The target is a bacterial YdhG-like domain-containing protein. Its binding site is mostly loops, with some strand residues, and offers aromatic, hydroxyl and basic side chains.

Target sequence: MSAEVAAYIAALLPAFRDAALTLRAEIAALLPDHIECMSYAMPGFRAPGKAGKMVVGYAAFKHHLGLYPHSGSIIPQINCAPFKTSRSGVLFTPDSPLPPALIEQIIRARQRELAKPAAK

Starting nanobody (VHH) sequence: EVQLLESGGGEVQPGGSLRLSCAASGFTLSSYGMSWYRQAPGKQREWVSYIDTDGLTLYAESVKGRFTISRDNAKNTLYLQMSSLRAEDTAVYYCAKGFPGIDIAIFEFDVGVWGQGTLVTVKP

Computed backbone of the complex, before any changes:
């Protein structure tokens, strides 16, 4: 865990801290060779290498947490019900965590997107 | 029609302060996550700050401690109070609104409407 990510998580309220640590551990297990960092004032992981792009980030807000694949094209193509979504993220609470299968689906979809030639 | 109109830009000495305003029309500002972005000449637009519907604020590391995002719901106006300004803060500043029903407008992908921008120049 990077020092900046540790500081971010340590500043959260206890219930959000535990949810963030659990989510981080699940992401880290899916992305063992990825680089942990801060982006958009939130923790996340980027692909290895100097030019590695963000694969996923997560954050806690006042009333919920979110998981963000750093793309506007991933979440709209995935059934995230019953969780609230935006183009860039899926929202959850400490009492209703994201299923591990959904987390993996989102991360793998982002990885497939990054492997394609850009059509941006 | 939904519109965002930035104002308050200008020239300022290093270490100076400015307050930017973003007047919103055609929607209720407090119902959306709102952000400030900036674009320096020859550079990509970068996120500066965000405020959610409940008043939670986030800042890019480069501005944290120097800039304050806020809003006045009665005036339907978003603000960016800038202090301790540096030459690298020179940019056109834009406010940004998310799509309907979206609490988070941190990522450009969640931005539905942009303002036209206001120029901030920090003299060398």
């Amino acid at each position: 865990m990077s020092a900046e990510v540790a500081a971010y998580i340590a500043a959260l309220l206890p219930a959000f801290r535990d949810a963030a640590l659990t989510l981080r551990a699940e992401i880290a297990a899916l992305l063992p060779d990825h680089i942990e960092c801060m982006s958009y004032a939130m923790p996340g992981f980027r692909a290895p290498g100097k030019a590695g792009k963000m694969v996923v980030g997560y954050a806690a807000f006042k009333h919920h947490l979110g998981l963000y694949p750093h793309s506007g094209s991933i979440i709209p193509q995935i059934n995230c019900a019953p969780f609230k979504t935006s183009r860039s993220g899926v929202l959850f609470t400490p009492d209703s965590p994201l299923p591990p299968a959904l987390i993996e689906q989102i991360i793998r979809a982002r990885q497939r997107e990054l492997a394609k030639p850009a059509a941006k | 029609e939904v519109q965002l109109l930035e104002s308050g830009g200008g020239e300022v000495q290093p270490g100076g302060s400015l307050r930017l305003s973003c007047a919103a029309s055609g929607f209720t500002l407090s119902s959306y996550g709102m952000s400030w972005y900036r674009q320096a000449p020859g550079k990509q637009r970068e996120w500066v700050s965000y405020i959610d519907t409940d008043g939670l604020t986030l800042y890019a590391e480069s501005v944290k401690g120097r800039f304050t995002i806020s809003r006045d719901n009665a005036k339907n106006t978003l603000y960016l109070q800038m202090s301790s300004l540096r030459a690298e803060d020179t940019a056109v500043y834009y406010c940004a609104k998310g799509f309907p029903g979206i609490d988070i407008a941190i990522f450009e992908f969640d931005v539905g409407v942009w303002g036209q921008g206001t120029l901030v120049t920090v003299k060398p």

All structures and binding outcomes here are computed, not measured. Numbering runs sequentially along each chain rather than by an antibody scheme. Residues belong to the binder unless marked as the target's. Each mutant is built on and compared with the reference, the best design so far.

Initially, framework Trp47 lies against target Tyr40 and Ala41, and CDR2 Leu56 against target Phe61. CDR3 supplies the rest through hydrophobic packing and hydrogen bonds.

## Mutant 1

Q: True or false: the D54Y, L58F mutant is predicted to bind less tightly than the reference.

A: False; predicted binding is roughly equal, and the reference stays. In CDR2, Asp54 only grazes target Lys62 and His63, whereas tyrosine rests against both. Leu58 hardly reaches target Phe61, whereas phenylalanine meets it and target Ala41. Added contact alone does not make a better design.

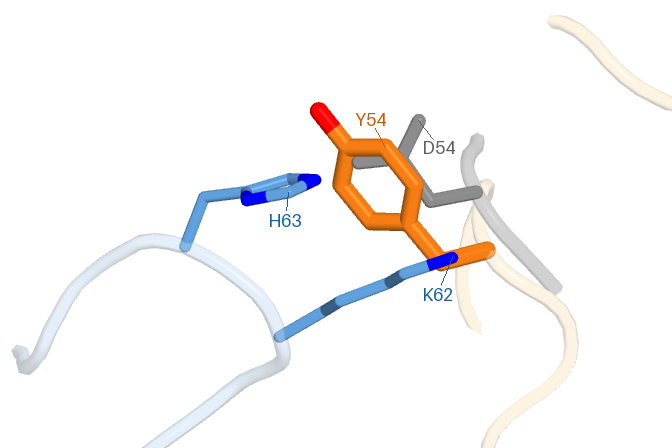
D54Y beside target Lys62 and His63, with the old side chain gray, the new one orange and target residues blue. Throughout, dashed lines are the polar contacts of just the one model drawn; some don't hold up in repeat predictions, and the text doesn't count them.

## Mutant 2

Q: Is the Y50W, I104V mutant modelled as a stronger or weaker binder than the reference?

A: Stronger in the model, and it becomes the reference. CDR2 Tyr50 only brushes target Phe61, while the larger tryptophan packs against it. In CDR3, shortening Ile104 to valine gives up contact with that same ring, and the pose shifts. Better aromatic packing may explain the gain, but neither substitution is tested alone.

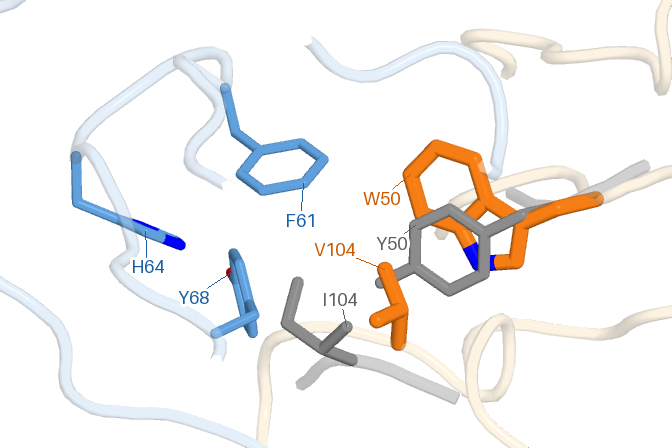
I104V and Y50W near target Phe61, His64 and Tyr68.

## Mutant 3

Q: Does the I102V, F109S mutant enhance predicted binding?

A: Yes, it greatly enhances predicted binding, and both CDR3 substitutions carry forward. The pose shifts again, with position 102 moving from target Lys84 and Leu91 to target Ser86. Phe109 lies against target His70, Ser71 and Gly72; serine instead hydrogen-bonds to target Ser88. A small hydroxyl plausibly suits these polar loops better than a bulky ring, though Val102 may share the credit.

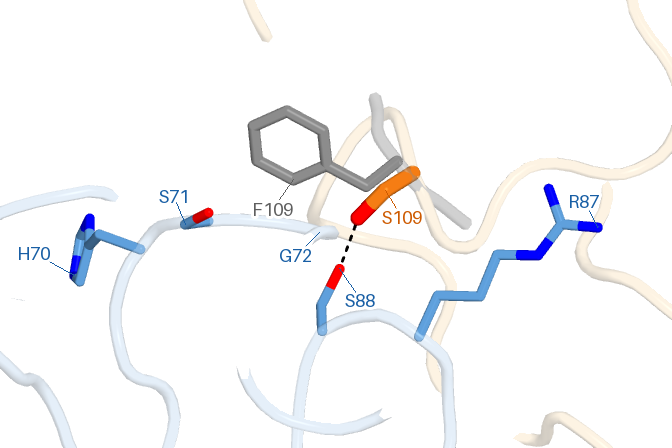
F109S among target His70, Ser71, Gly72, Arg87 and Ser88.

## Mutant 4

Q: Evaluate D54Y, F99P, I106V and D110E together: better binder, worse binder, or equivalent?

A: A far worse binder by prediction, with no reliable pose. In the reference, Asp54 forms a salt bridge with target Lys62, Phe99 leans on target Arg87, and Ile106 touches target Tyr40, Met42 and Phe61. Asp110 hydrogen-bonds to target Ser86 and Ser88 and to the backbone of target Arg87 and Ser88. Glutamate may be too long for that network, but the blame cannot be divided.

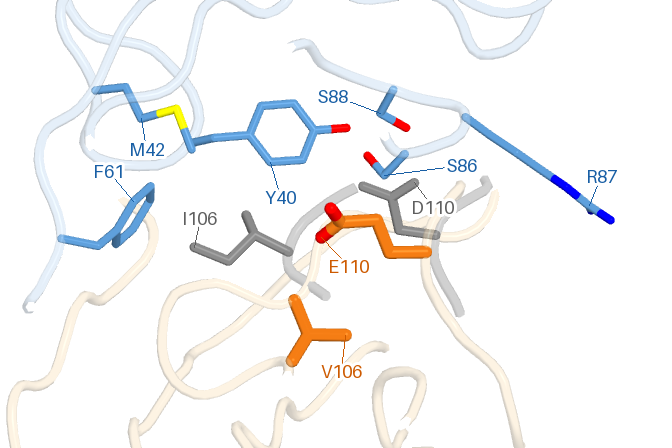
D110E and I106V, laid onto the reference pose, near target Tyr40, Met42, Phe61 and Ser86 to Ser88.

## Mutant 5

Q: Do D54W and I106L confer improved recognition of the target?

A: No, computed recognition worsens sharply. Trp54 trades the salt bridge to target Lys62 for packing against target His64. Leu106 keeps target Tyr40 but loses target Met42 and Phe61. Since mutant 1 tolerates an aromatic residue at 54, leucine's different branching is a reasonable suspect, though unproven.

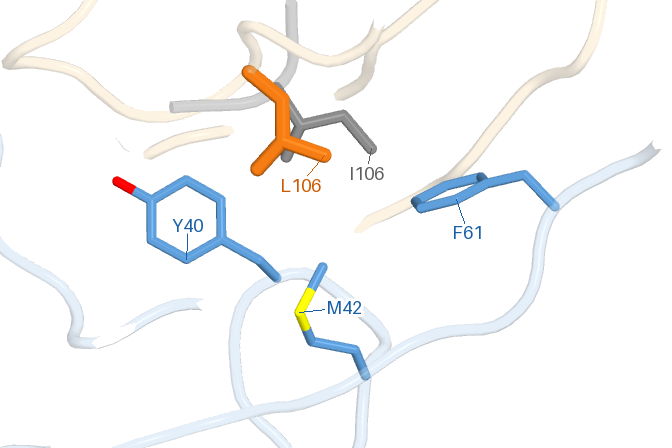
I106L beside target Tyr40, Met42 and Phe61.

## Mutant 6

Q: Do W50Y and V104I bring about stronger binding than that of the reference?

A: No, predicted binding weakens. This pair reverses mutant 2. In the current pose, either valine or isoleucine at 104 reaches target Phe61, but Tyr50 loses tryptophan's contact with it. That suggests the broad indole ring is the more useful half of the pair.

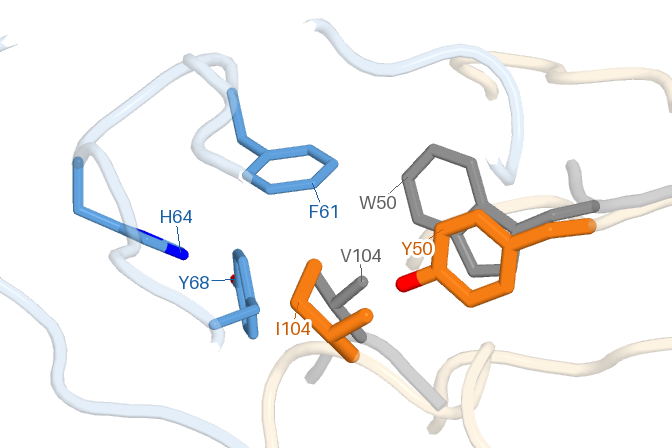
V104I and W50Y near target Phe61, His64 and Tyr68.

## Mutant 7

Q: True or false: the D54S, D110N mutant is expected to bind less tightly than the reference.

A: True, it is expected to bind far less tightly, and its placement is uncertain. Serine cannot keep Asp54's salt bridge to target Lys62. Asparagine preserves Asp110's size but removes the charge and replaces an acceptor oxygen with a donor group, probably a poor match for the hydroxyls and backbone of target Ser86 to Ser88.

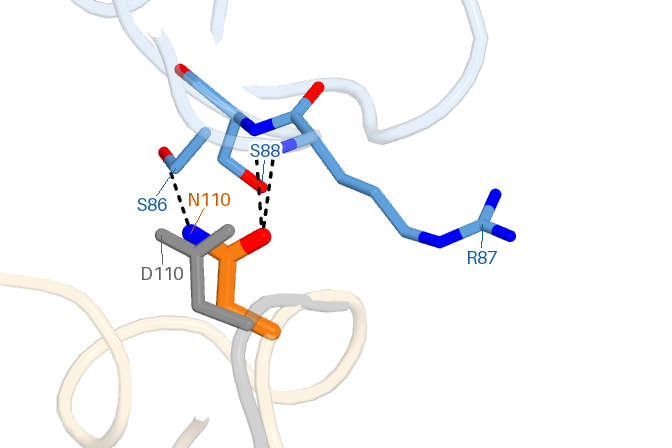
D110N beside target Ser86, Arg87 and Ser88.

## Mutant 8

Q: Is the W50Y, S109D mutant a stronger or weaker binder than the reference?

A: Much weaker, as modelled. Tyr50 again makes little contact with target Phe61. Asp109 exchanges serine's hydrogen bond to target Ser88 for one to the backbone of target Gly72. The drop exceeds that of mutant 6, which also carries W50Y, hinting that aspartate adds its own cost.

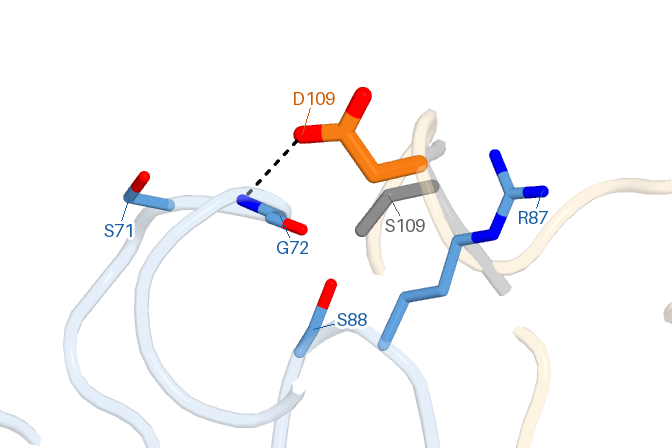
S109D among target Ser71, Gly72, Arg87 and Ser88.

## Mutant 9

Q: Does the W50V, L58G, F99E, S109I mutant enhance binding?

A: No, it greatly reduces predicted binding. Val50, Gly58 and Glu99 lose contact with target Phe61, Ala41 and Arg87, respectively. Ile109 touches target Gly72 and Arg87 but has no hydroxyl for target Ser88. The Asp54 salt bridge also disappears. Despite its complementary charge, Glu99 forms no steady pairing with the arginine.

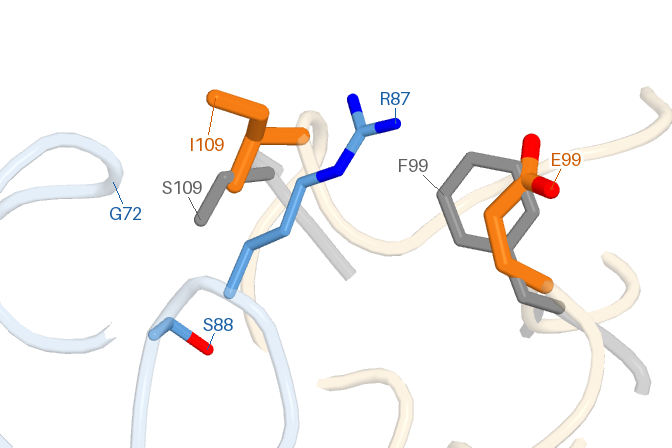
S109I and F99E near target Gly72, Arg87 and Ser88.

## Mutant 10

Q: Evaluate W50L, T53D, F107A and S109L together: better binder, worse binder, or equivalent?

A: Far worse by computation, with no dependable pose. Phe107 normally nestles among target Tyr40, Met42, Tyr68, His70 and Ser88, a space alanine probably cannot fill. The Trp50 ring and Ser109 hydroxyl go too, so the cause is not isolated. Thr53 has no steady contact to lose.

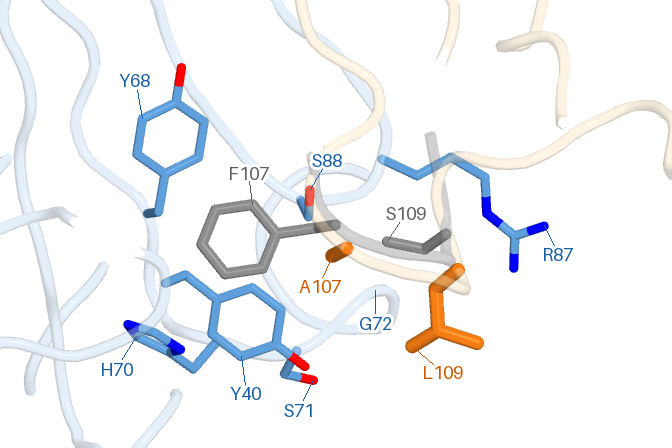
F107A and S109L near target Tyr40, Tyr68, His70, Gly72 and Ser88.

## Mutant 11

Q: Do S31D, M34T, D54N and L58A confer improved recognition of the target?

A: Yes, predicted recognition improves, and all four enter the reference. CDR1 positions 31 and 34 make no lasting target contact before or after. Asn54 stays against target Lys62 without the salt bridge, Ala58 only skims target Ala41 where leucine packs, and Leu56 gains contact with target Phe61. These contacts do not readily explain the gain, but the salt bridge appears dispensable.

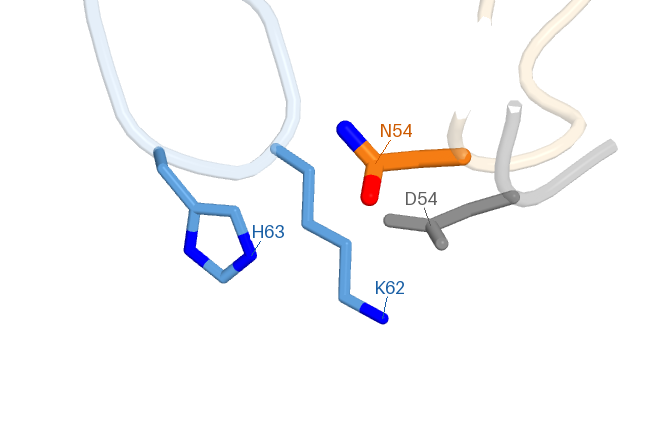
D54N beside target Lys62 and His63, with the old binder laid onto the new pose.

## Mutant 12

Q: Do A58F and S109E bring about stronger binding than that of the reference?

A: No, modelled binding weakens severely, and no trustworthy pose emerges. Ala58 scarcely touches target Ala41, and mutant 1 tolerates phenylalanine there. Suspicion therefore falls on Glu109, which replaces the hydroxyl bonded to target Ser88 with a long acidic side chain next to Asp110.

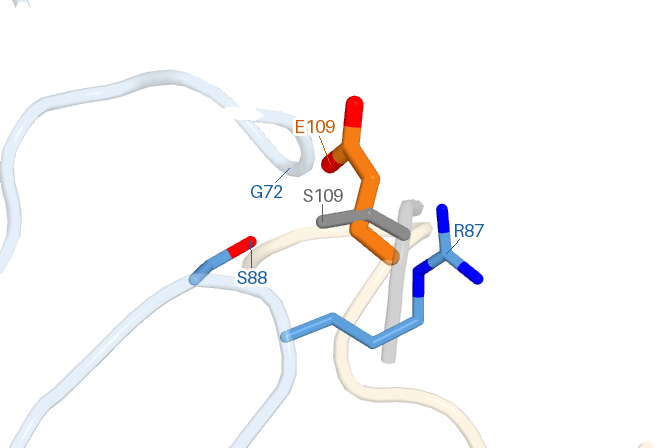
S109E near target Gly72, Arg87 and Ser88.

## Mutant 13

Q: True or false: the D52S, Y59T, G101Y, D103N mutant is predicted to bind less tightly than the reference.

A: True, predicted binding is far weaker. Ser52 gains packing against target Phe61, and Asn103 a hydrogen bond to target His64. However, Tyr101 loses glycine's backbone hydrogen bond to target Lys84, positions 47 and 59 part from target Ala41, and Ile106 leaves target Phe61. Glycine may permit a CDR3 shape that tyrosine disfavors.

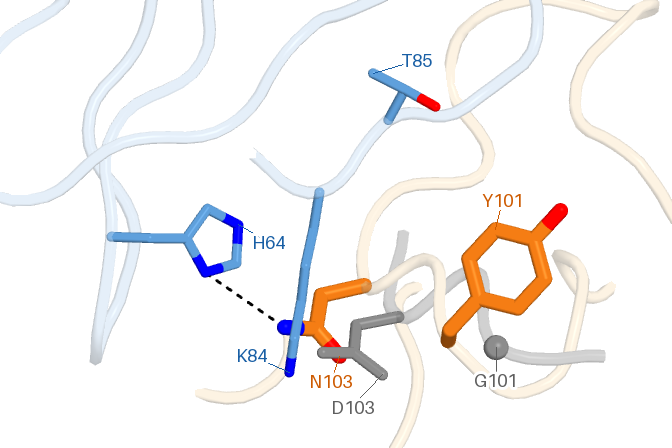
D103N and G101Y near target His64, Lys84 and Thr85.

## Mutant 14

Q: Is the D103G, D110N mutant a stronger or weaker binder than the reference?

A: Far weaker by prediction, without a credible pose. Asp103 only grazes target His64 and Lys84, whereas Asp110 bonds to target Ser86 through Ser88. Together with mutants 4 and 7, this points to a need for aspartate at 110, although Gly103 could also loosen the loop.

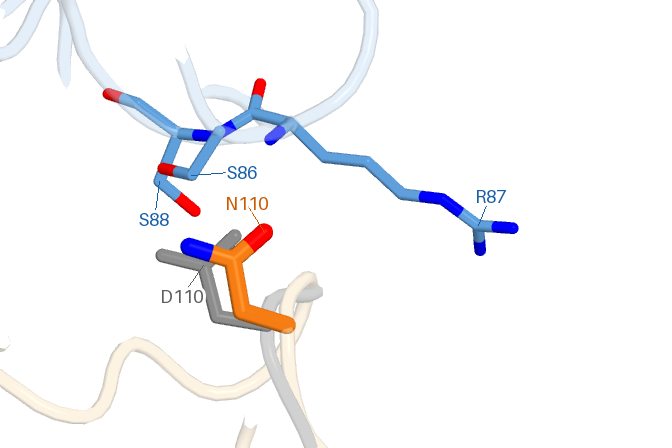
D110N, laid onto the reference pose, beside target Ser86, Arg87 and Ser88.

## Mutant 15

Q: Does the D103T, F107P mutant enhance binding?

A: No, computed binding falls steeply, and the binder cannot be placed with confidence. Asp103 is peripheral, but proline removes the Phe107 ring from among target Tyr40, Met42, Tyr68 and His70 and constrains the backbone. As in mutant 10, losing that ring is a likely cause.

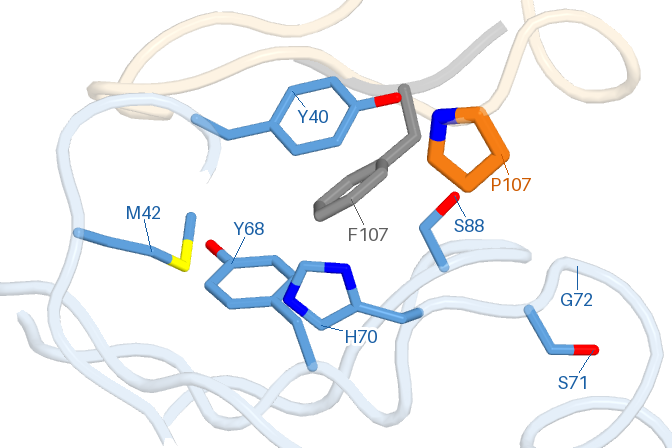
F107P, laid onto the reference pose, near target Tyr40, Met42, Tyr68, His70 and Ser88.

## What the target wants

The best design is mutant 11, predicted to bind far better than the start. It carries S31D, M34T, Y50W, D54N, L58A, I102V, I104V and F109S. Its interface is confidently modelled, although framework Glu61 sits near the like-charged target Glu4.

Final sequence: EVQLLESGGGEVQPGGSLRLSCAASGFTLSDYGTSWYRQAPGKQREWVSWIDTNGLTAYAESVKGRFTISRDNAKNTLYLQMSSLRAEDTAVYYCAKGFPGVDVAIFESDVGVWGQGTLVTVKP

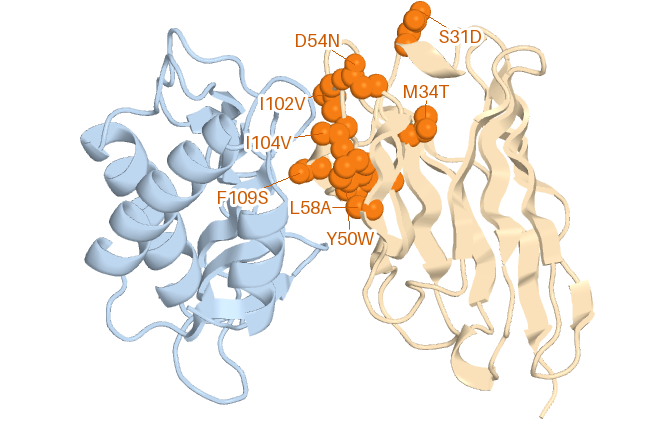
The final complex, with the target pale blue, the binder pale orange and side chains that differ from the start as orange spheres.

The predictions favor hydrophobic cover for target Tyr40, Met42, Phe61 and Tyr68: large aromatics at binder positions 47, 50 and 107, and isoleucine at 106, supported by Leu56 and Val104. Along target Lys84 to Ser88, they favor hydrogen bonds from Asp110, a small Ser109 and the Gly101 backbone, with Phe99 against the target's arginine. Positions 54 and 58 appear more forgiving.

They disfavor shrinking Trp50, removing the Phe107 ring, reshaping Ile106, placing bulk or negative charge at 109, and altering the length or charge of Asp110. Because every mutant combines substitutions, each single-position preference remains an inference.